A lysine on one of the target's helices marks this site: in the starting model, it forms salt bridges with acidic side chains from the binder's CDR1 and CDR2 loops. The target is a eukaryotic autophagy-related protein, and the binder is a nanobody whose CDR3 loop pairs with a nearby target strand.

Target sequence: MAKSSFKMEHTLERRQAEASHIREKYPDRIPVIVERAEKSGVPEIDKKKYLVPADLTVGQFVYVVRKRIKLGPEKAIFIFVKNILPPTASMMSVIYEEYKDEDGFLYMTYSGENTFGF

Starting nanobody: QVQLAETGGGLVQPGGARTLSCAASESIISKADVGWYRQAPGKPRELVAEITSSGSITYGDSLKGRFTISRDNAANTVNLQMNNLAPEDTALYYCNAFNVTYMIFDGYWGQGTQVTVSS

Every structure and every effect on binding here comes from computation, not experiment. Numbering is sequential along each chain rather than by an antibody scheme. Each trial makes swaps in the incumbent, the best binder so far.

Trial 1. Is the binder worse after D33Q+E50F+F98V than the starting design?

Prediction: Yes, it binds worse. Binder D33 and E50 form the salt bridges with that lysine, target K25, while F98 in CDR3 rests against target I22. The variant cannot be placed reliably. Losing both acids is a plausible cause, though no swap is isolated.

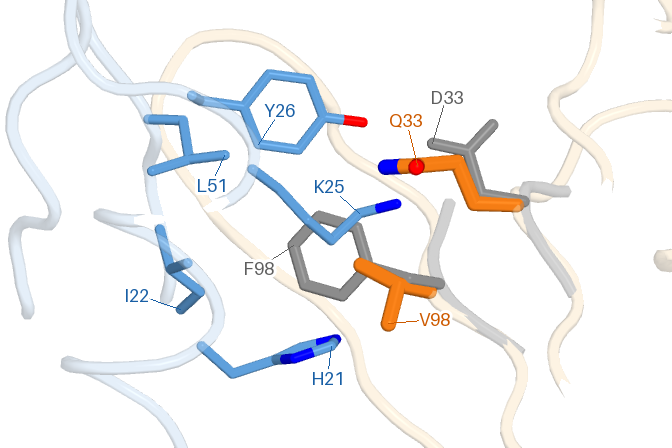
D33Q+F98V laid onto the earlier pose near target I22, K25 and Y26, with old side chains gray, new ones orange and target residues blue. Each close-up shows one of several predicted models, with close polar atoms joined by dashes; the text counts only contacts that most of the models share.

Trial 2. Weaker or stronger: the binder with F98M+M103S?

Prediction: Weaker. Binder M103 pairs its backbone with target L51 and lies against V52, P53, L56 and V64. Serine is probably too small and polar for that hydrophobic patch, but the new pose is uncertain and F98M may contribute.

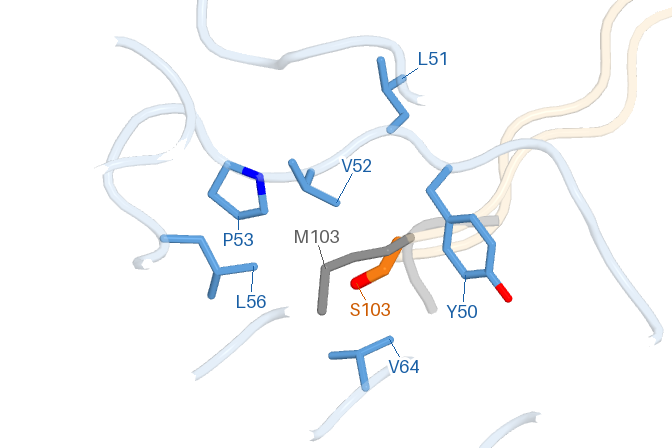
M103S beside target V52, P53, L56 and V64.

Trial 3. What does I104E+F105K do to target engagement?

Prediction: Probably weakens it. Binder I104 touches target K47, Y50 and R68, and binder F105 nestles among target I22, K49, Y50, L51 and the target's own F105. No dependable pose emerges. Charged side chains presumably replace this packing poorly, even with basic neighbours for the glutamate.

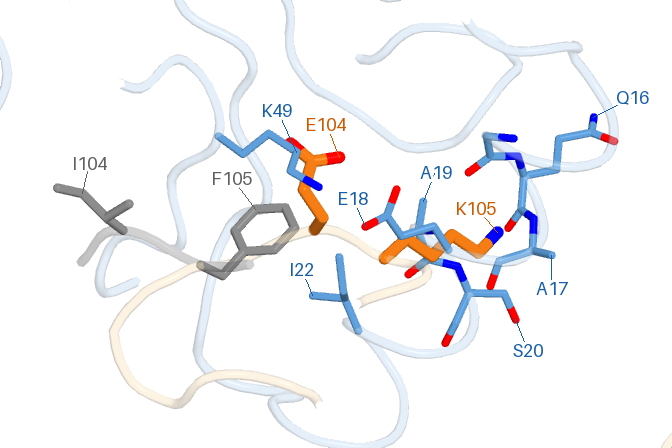
I104E+F105K laid onto the earlier pose, near target E18, I22 and K49.

Trial 4. Does F105L improve, impair or maintain binding?

Prediction: Likely impairs. Leucine is still hydrophobic, yet the binder's placement becomes uncertain. This lone swap suggests that the pocket between target I22 and L51 prefers a large, flat ring.

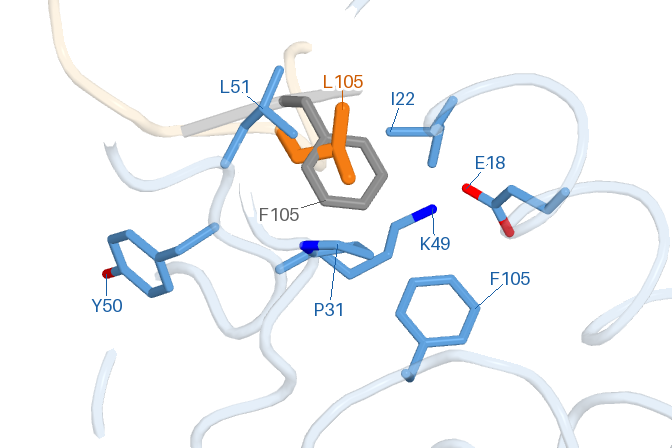
F105L among target I22, K49, Y50 and L51.

Trial 5. True or false: D33Y+M103V would cost the binder some binding?

Prediction: True, some is lost. The swaps remove a salt-bridge partner of target K25 and shorten the side chain reaching target L56 and V64. Either could matter, and there is no trustworthy pose to consult.

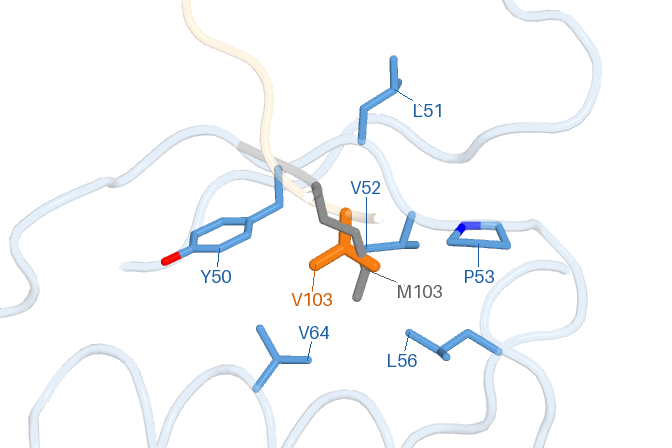
M103V facing target P53, L56 and V64.

Trial 6. Does I104F+F105Y disrupt association with the target?

Prediction: No, association is promoted, and this becomes the incumbent. Binder F104 retains the contacts with target K47, Y50 and R68. Binder Y105 keeps a ring in the pocket and the backbone hydrogen bond to target K49, and adds a hydrogen bond to target E18. The hydroxyl plausibly suits the pocket's acidic edge, though either swap could supply the gain.

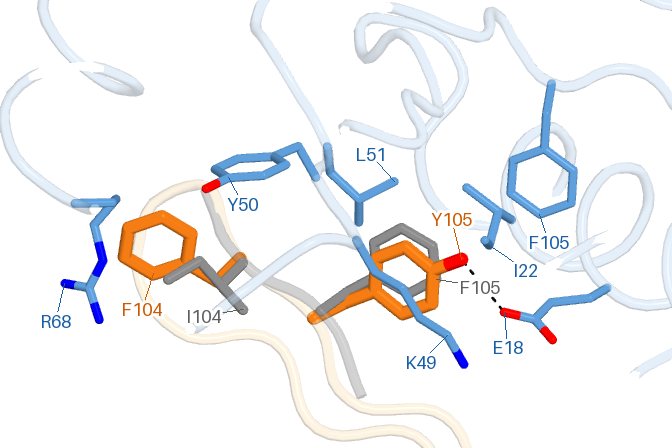
I104F+F105Y with target E18, I22, Y50 and R68.

Trial 7. Is the binder worse after D106N than the incumbent?

Prediction: No, it binds about the same, and the swap is not kept. Binder D106 forms a salt bridge with target K47, which asparagine only grazes. The bridge may be worth little, or a new contact between binder F98 and target Y26 may compensate.

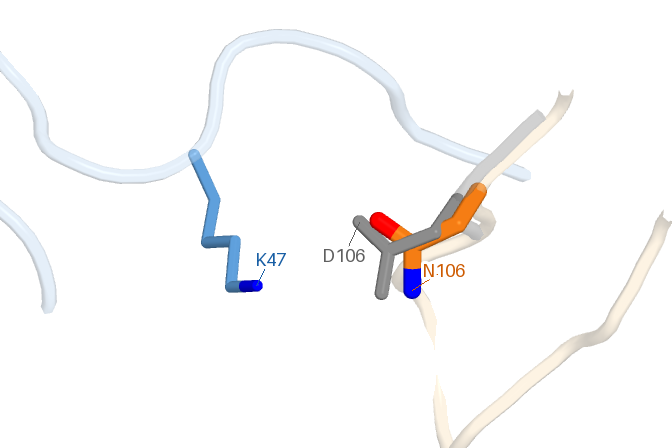
D106N next to target K47.

Trial 8. Weaker or stronger: the binder with F98V+V100L?

Prediction: Much stronger, and both swaps are carried forward. Binder F98 leaned on target E18, H21 and I22, whereas V98 meets I22, K25 and Y26. Binder L100 still touches target Y26 and L51. Elsewhere, binder D33 trades its salt bridge for a hydrogen bond to target Y26, and binder N96 and M103 gain packing against target H21 and F61, respectively. Redistributing bulk may seat the loop better.

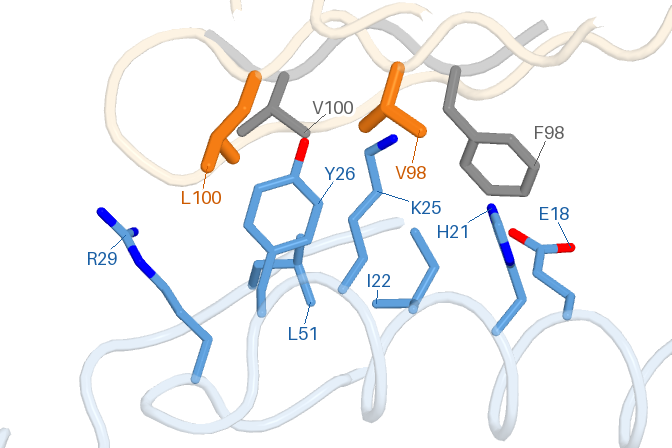
F98V+V100L against target I22, K25, Y26 and L51.

Trial 9. What follows from Y102T for target engagement?

Prediction: Probably far weaker engagement. Binder Y102 has a backbone hydrogen bond with target R29, which threonine scarcely reaches. Binder N96 also loses its hold on target H21, and binder V98 on target I22. Threonine branches close to the backbone and may distort the loop.

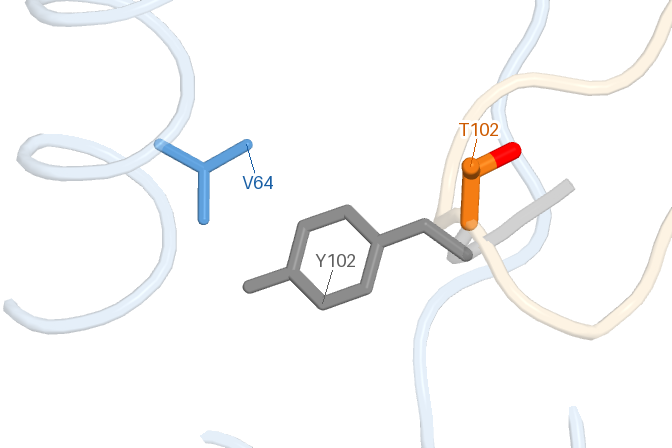
Y102T near target V64.

Trial 10. Does Y105E+D106S improve, impair or maintain binding?

Prediction: Likely impairs it severely. The pocket loses its ring, target K47 loses its salt-bridge partner, and no convincing pose remains. Since trial 7 tolerates losing that bridge, suspicion falls on putting glutamate in a largely hydrophobic pocket beside target E18.

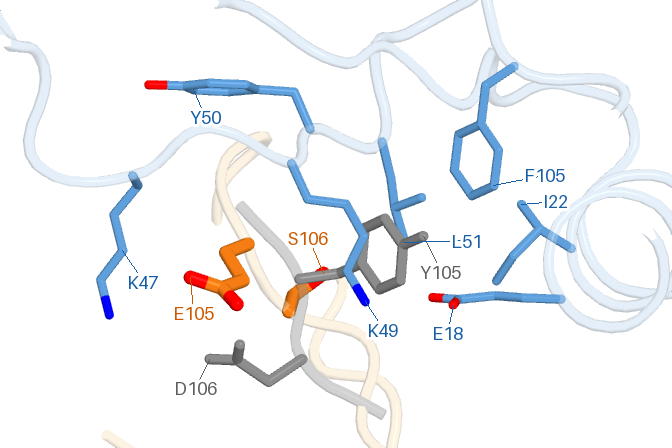
Y105E+D106S with target E18, I22, K47 and K49.

Trial 11. True or false: D33G+L100S would cost the binder some binding?

Prediction: True, a great deal. Glycine lacks the side chain that binder D33 offers target K25 and Y26, and serine lacks the hydrophobic bulk that binder L100 sets against target Y26 and L51. Both losses may count, but the variant's placement is unresolved.

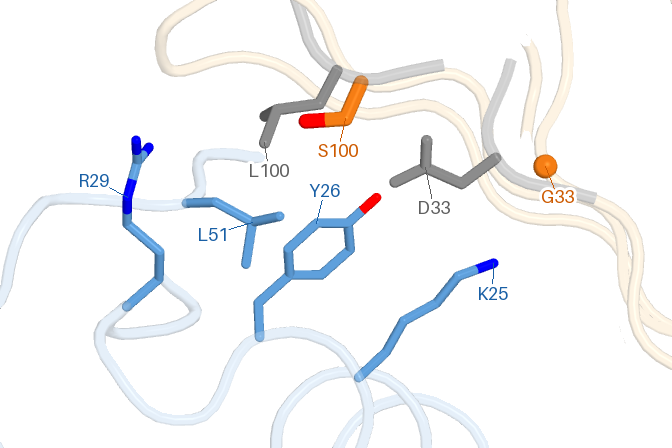
D33G+L100S around target K25, Y26, R29 and L51.

Trial 12. Does D33E+Y102R disrupt association?

Prediction: Yes, association is weakened. Binder E33 forms a salt bridge with target K25 but gives up the hydrogen bond to target Y26. Binder R102 preserves the backbone bond with target R29, while bringing like charge near it. Either change might be responsible.

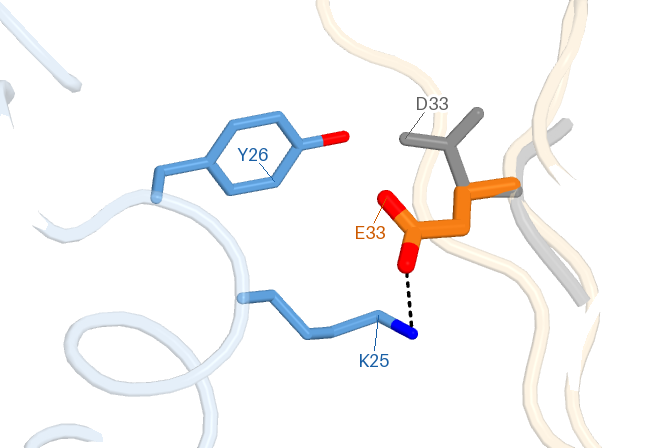
D33E beside target K25 and Y26.

Trial 13. Is the binder worse after G107N than the incumbent?

Prediction: No, it binds better and takes over as incumbent. Binder G107, late in CDR3, only brushes target K49, whereas asparagine rests against target E18. A modest polar side chain seems to extend the interface along the helix.

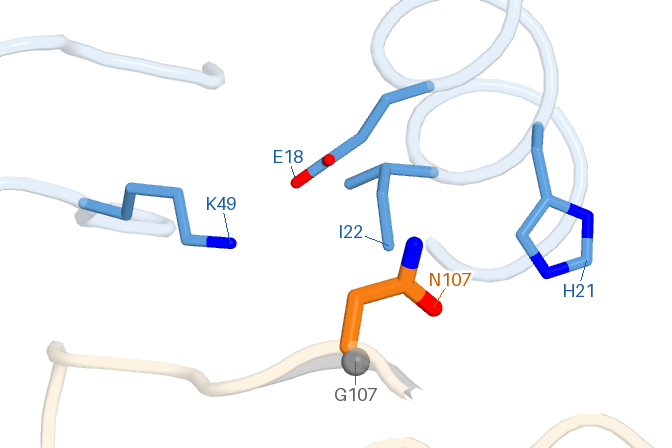
G107N near target E18, H21, I22 and K49.

Trial 14. Weaker or stronger: the binder with V98F+F104V?

Prediction: Weaker. Binder F98 adds a contact with target L51, but binder V104 misses target R68, and binder N96 and Y102 lose packing against target H21 and V64, respectively. The returning ring may crowd the loop, though the swaps are not tested apart.

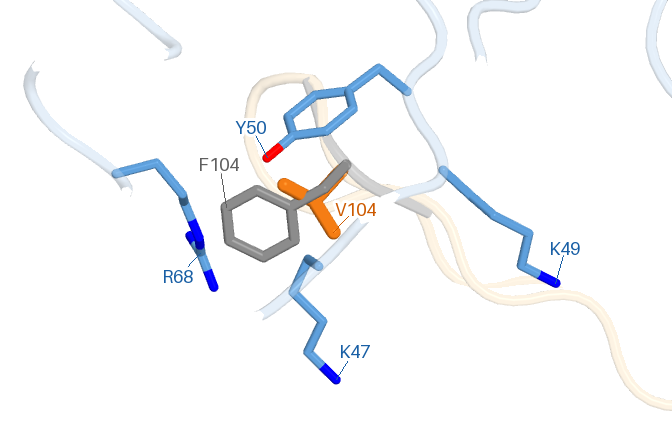
F104V with target K47, Y50 and R68.

Trial 15. What does E50D+Y102Q+F104V mean for target engagement?

Prediction: Probably stronger engagement, and all three swaps are kept. Binder D50 holds the salt bridge to target K25 without the earlier packing. Binder V104 here reaches target K47, Y50 and R68, while binder Q102 loses the bond to target R29 and the contact with V64. These contacts do not explain the gain, but they suggest that the lost R29 bond is not the whole story in trial 9.

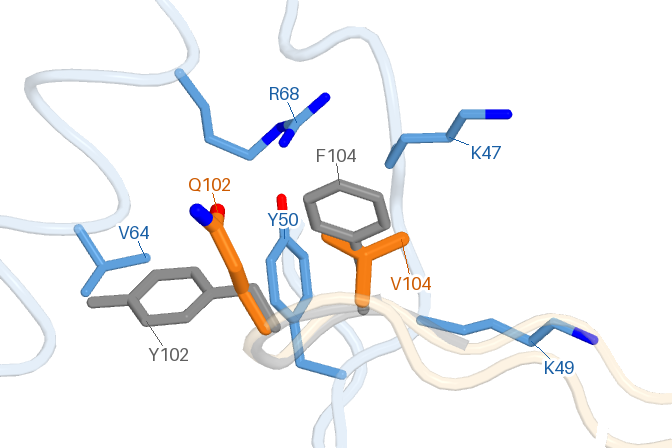
Y102Q+F104V with target K47, Y50, V64 and R68.

Trial 16. Does Y105G improve, impair or maintain binding?

Prediction: Likely impairs it greatly. The pocket packing and the hydrogen bond to target E18 vanish. The binder shifts, its backbone at 105 pairs with target L51 instead of K49, and binder N96 leaves target H21. New contacts elsewhere fail to compensate, suggesting that the ring anchors the loop in register.

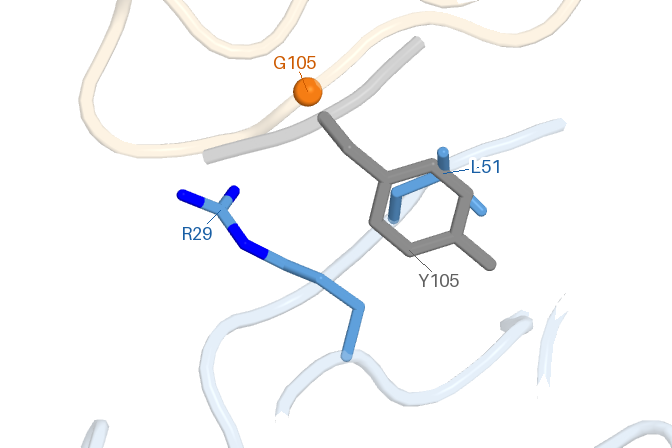
Y105G near target R29 and L51, with the old binder laid onto the new pose.

Trial 17. True or false: G35N+Y105E would cost the binder some binding?

Prediction: True, and the loss is large. Binder G35 in CDR1 makes only glancing contact with target K25, whereas binder Y105 fills the pocket. The variant has no reliable pose. Losing the ring is the likelier cause, given trial 16, though G35N may add to it.

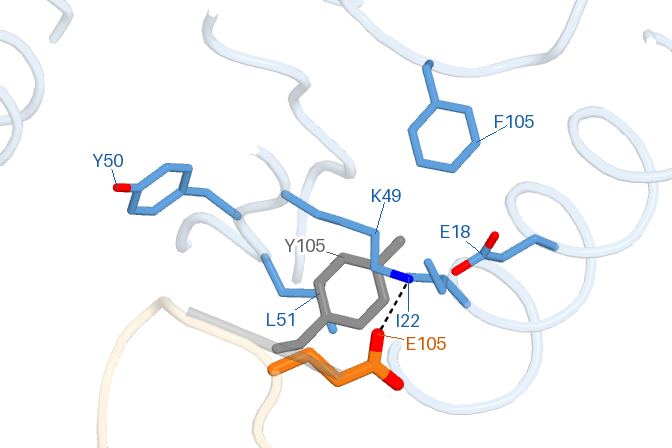
Y105E among target E18, I22, K49 and L51.

Trial 18. Does N107F disrupt association?

Prediction: Yes, association suffers. Binder F107 adds target H21 to asparagine's contacts with E18 and I22, but binder V98, V104 and Y105 lose packing against target K25, R68 and E18, respectively. The ring appears to gain its place at its neighbours' expense.

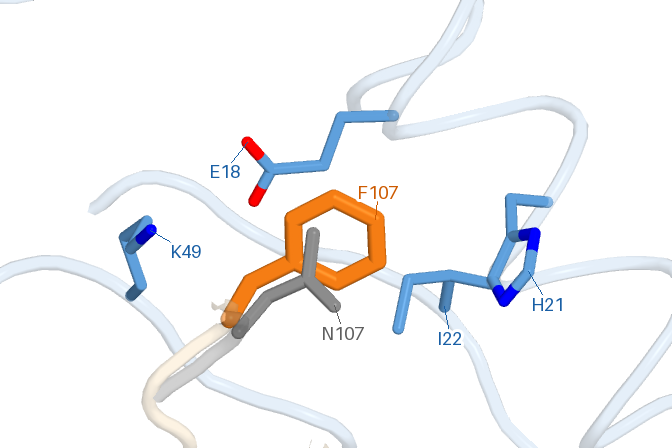
N107F beside target E18, H21 and I22.

The best design is the incumbent from trial 15, which carries E50D+F98V+V100L+Y102Q+I104V+F105Y+G107N. Its interface is modelled with confidence, and it is predicted to bind far better than the start.

Final nanobody: QVQLAETGGGLVQPGGARTLSCAASESIISKADVGWYRQAPGKPRELVADITSSGSITYGDSLKGRFTISRDNAANTVNLQMNNLAPEDTALYYCNAVNLTQMVYDNYWGQGTQVTVSS

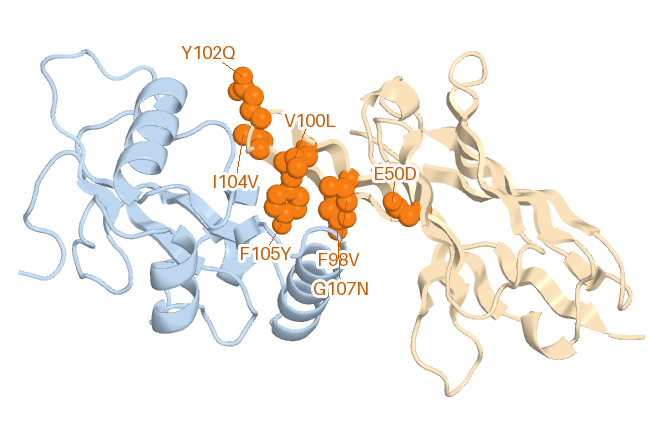
The final complex, with the target pale blue, the binder pale orange and side chains that differ from the start as orange spheres.

The predictions favor a CDR3 that pairs its backbone with target K49 and L51 and covers two hydrophobic sites. Binder 105 wants an aromatic ring, with tyrosine also reaching target E18. Methionine at 103 spans target V52, P53, L56 and V64, though its shorter replacements are tried only alongside other swaps.

Along the helix, they favor binder V98 and L100 as a pair, asparagine at 107, and the retained N96 against target H21. The best design also offers aspartates at 33 and 50 to target Y26 and K25, respectively, and a hydrophobic side chain at 104 to target K47, Y50 and R68. The binder swaps to avoid are those that remove the ring at 105, put threonine at 102 or put phenylalanine at 107. With less certainty, the predictions also disfavor serine at 100 and removing both acids that face the target's lysine.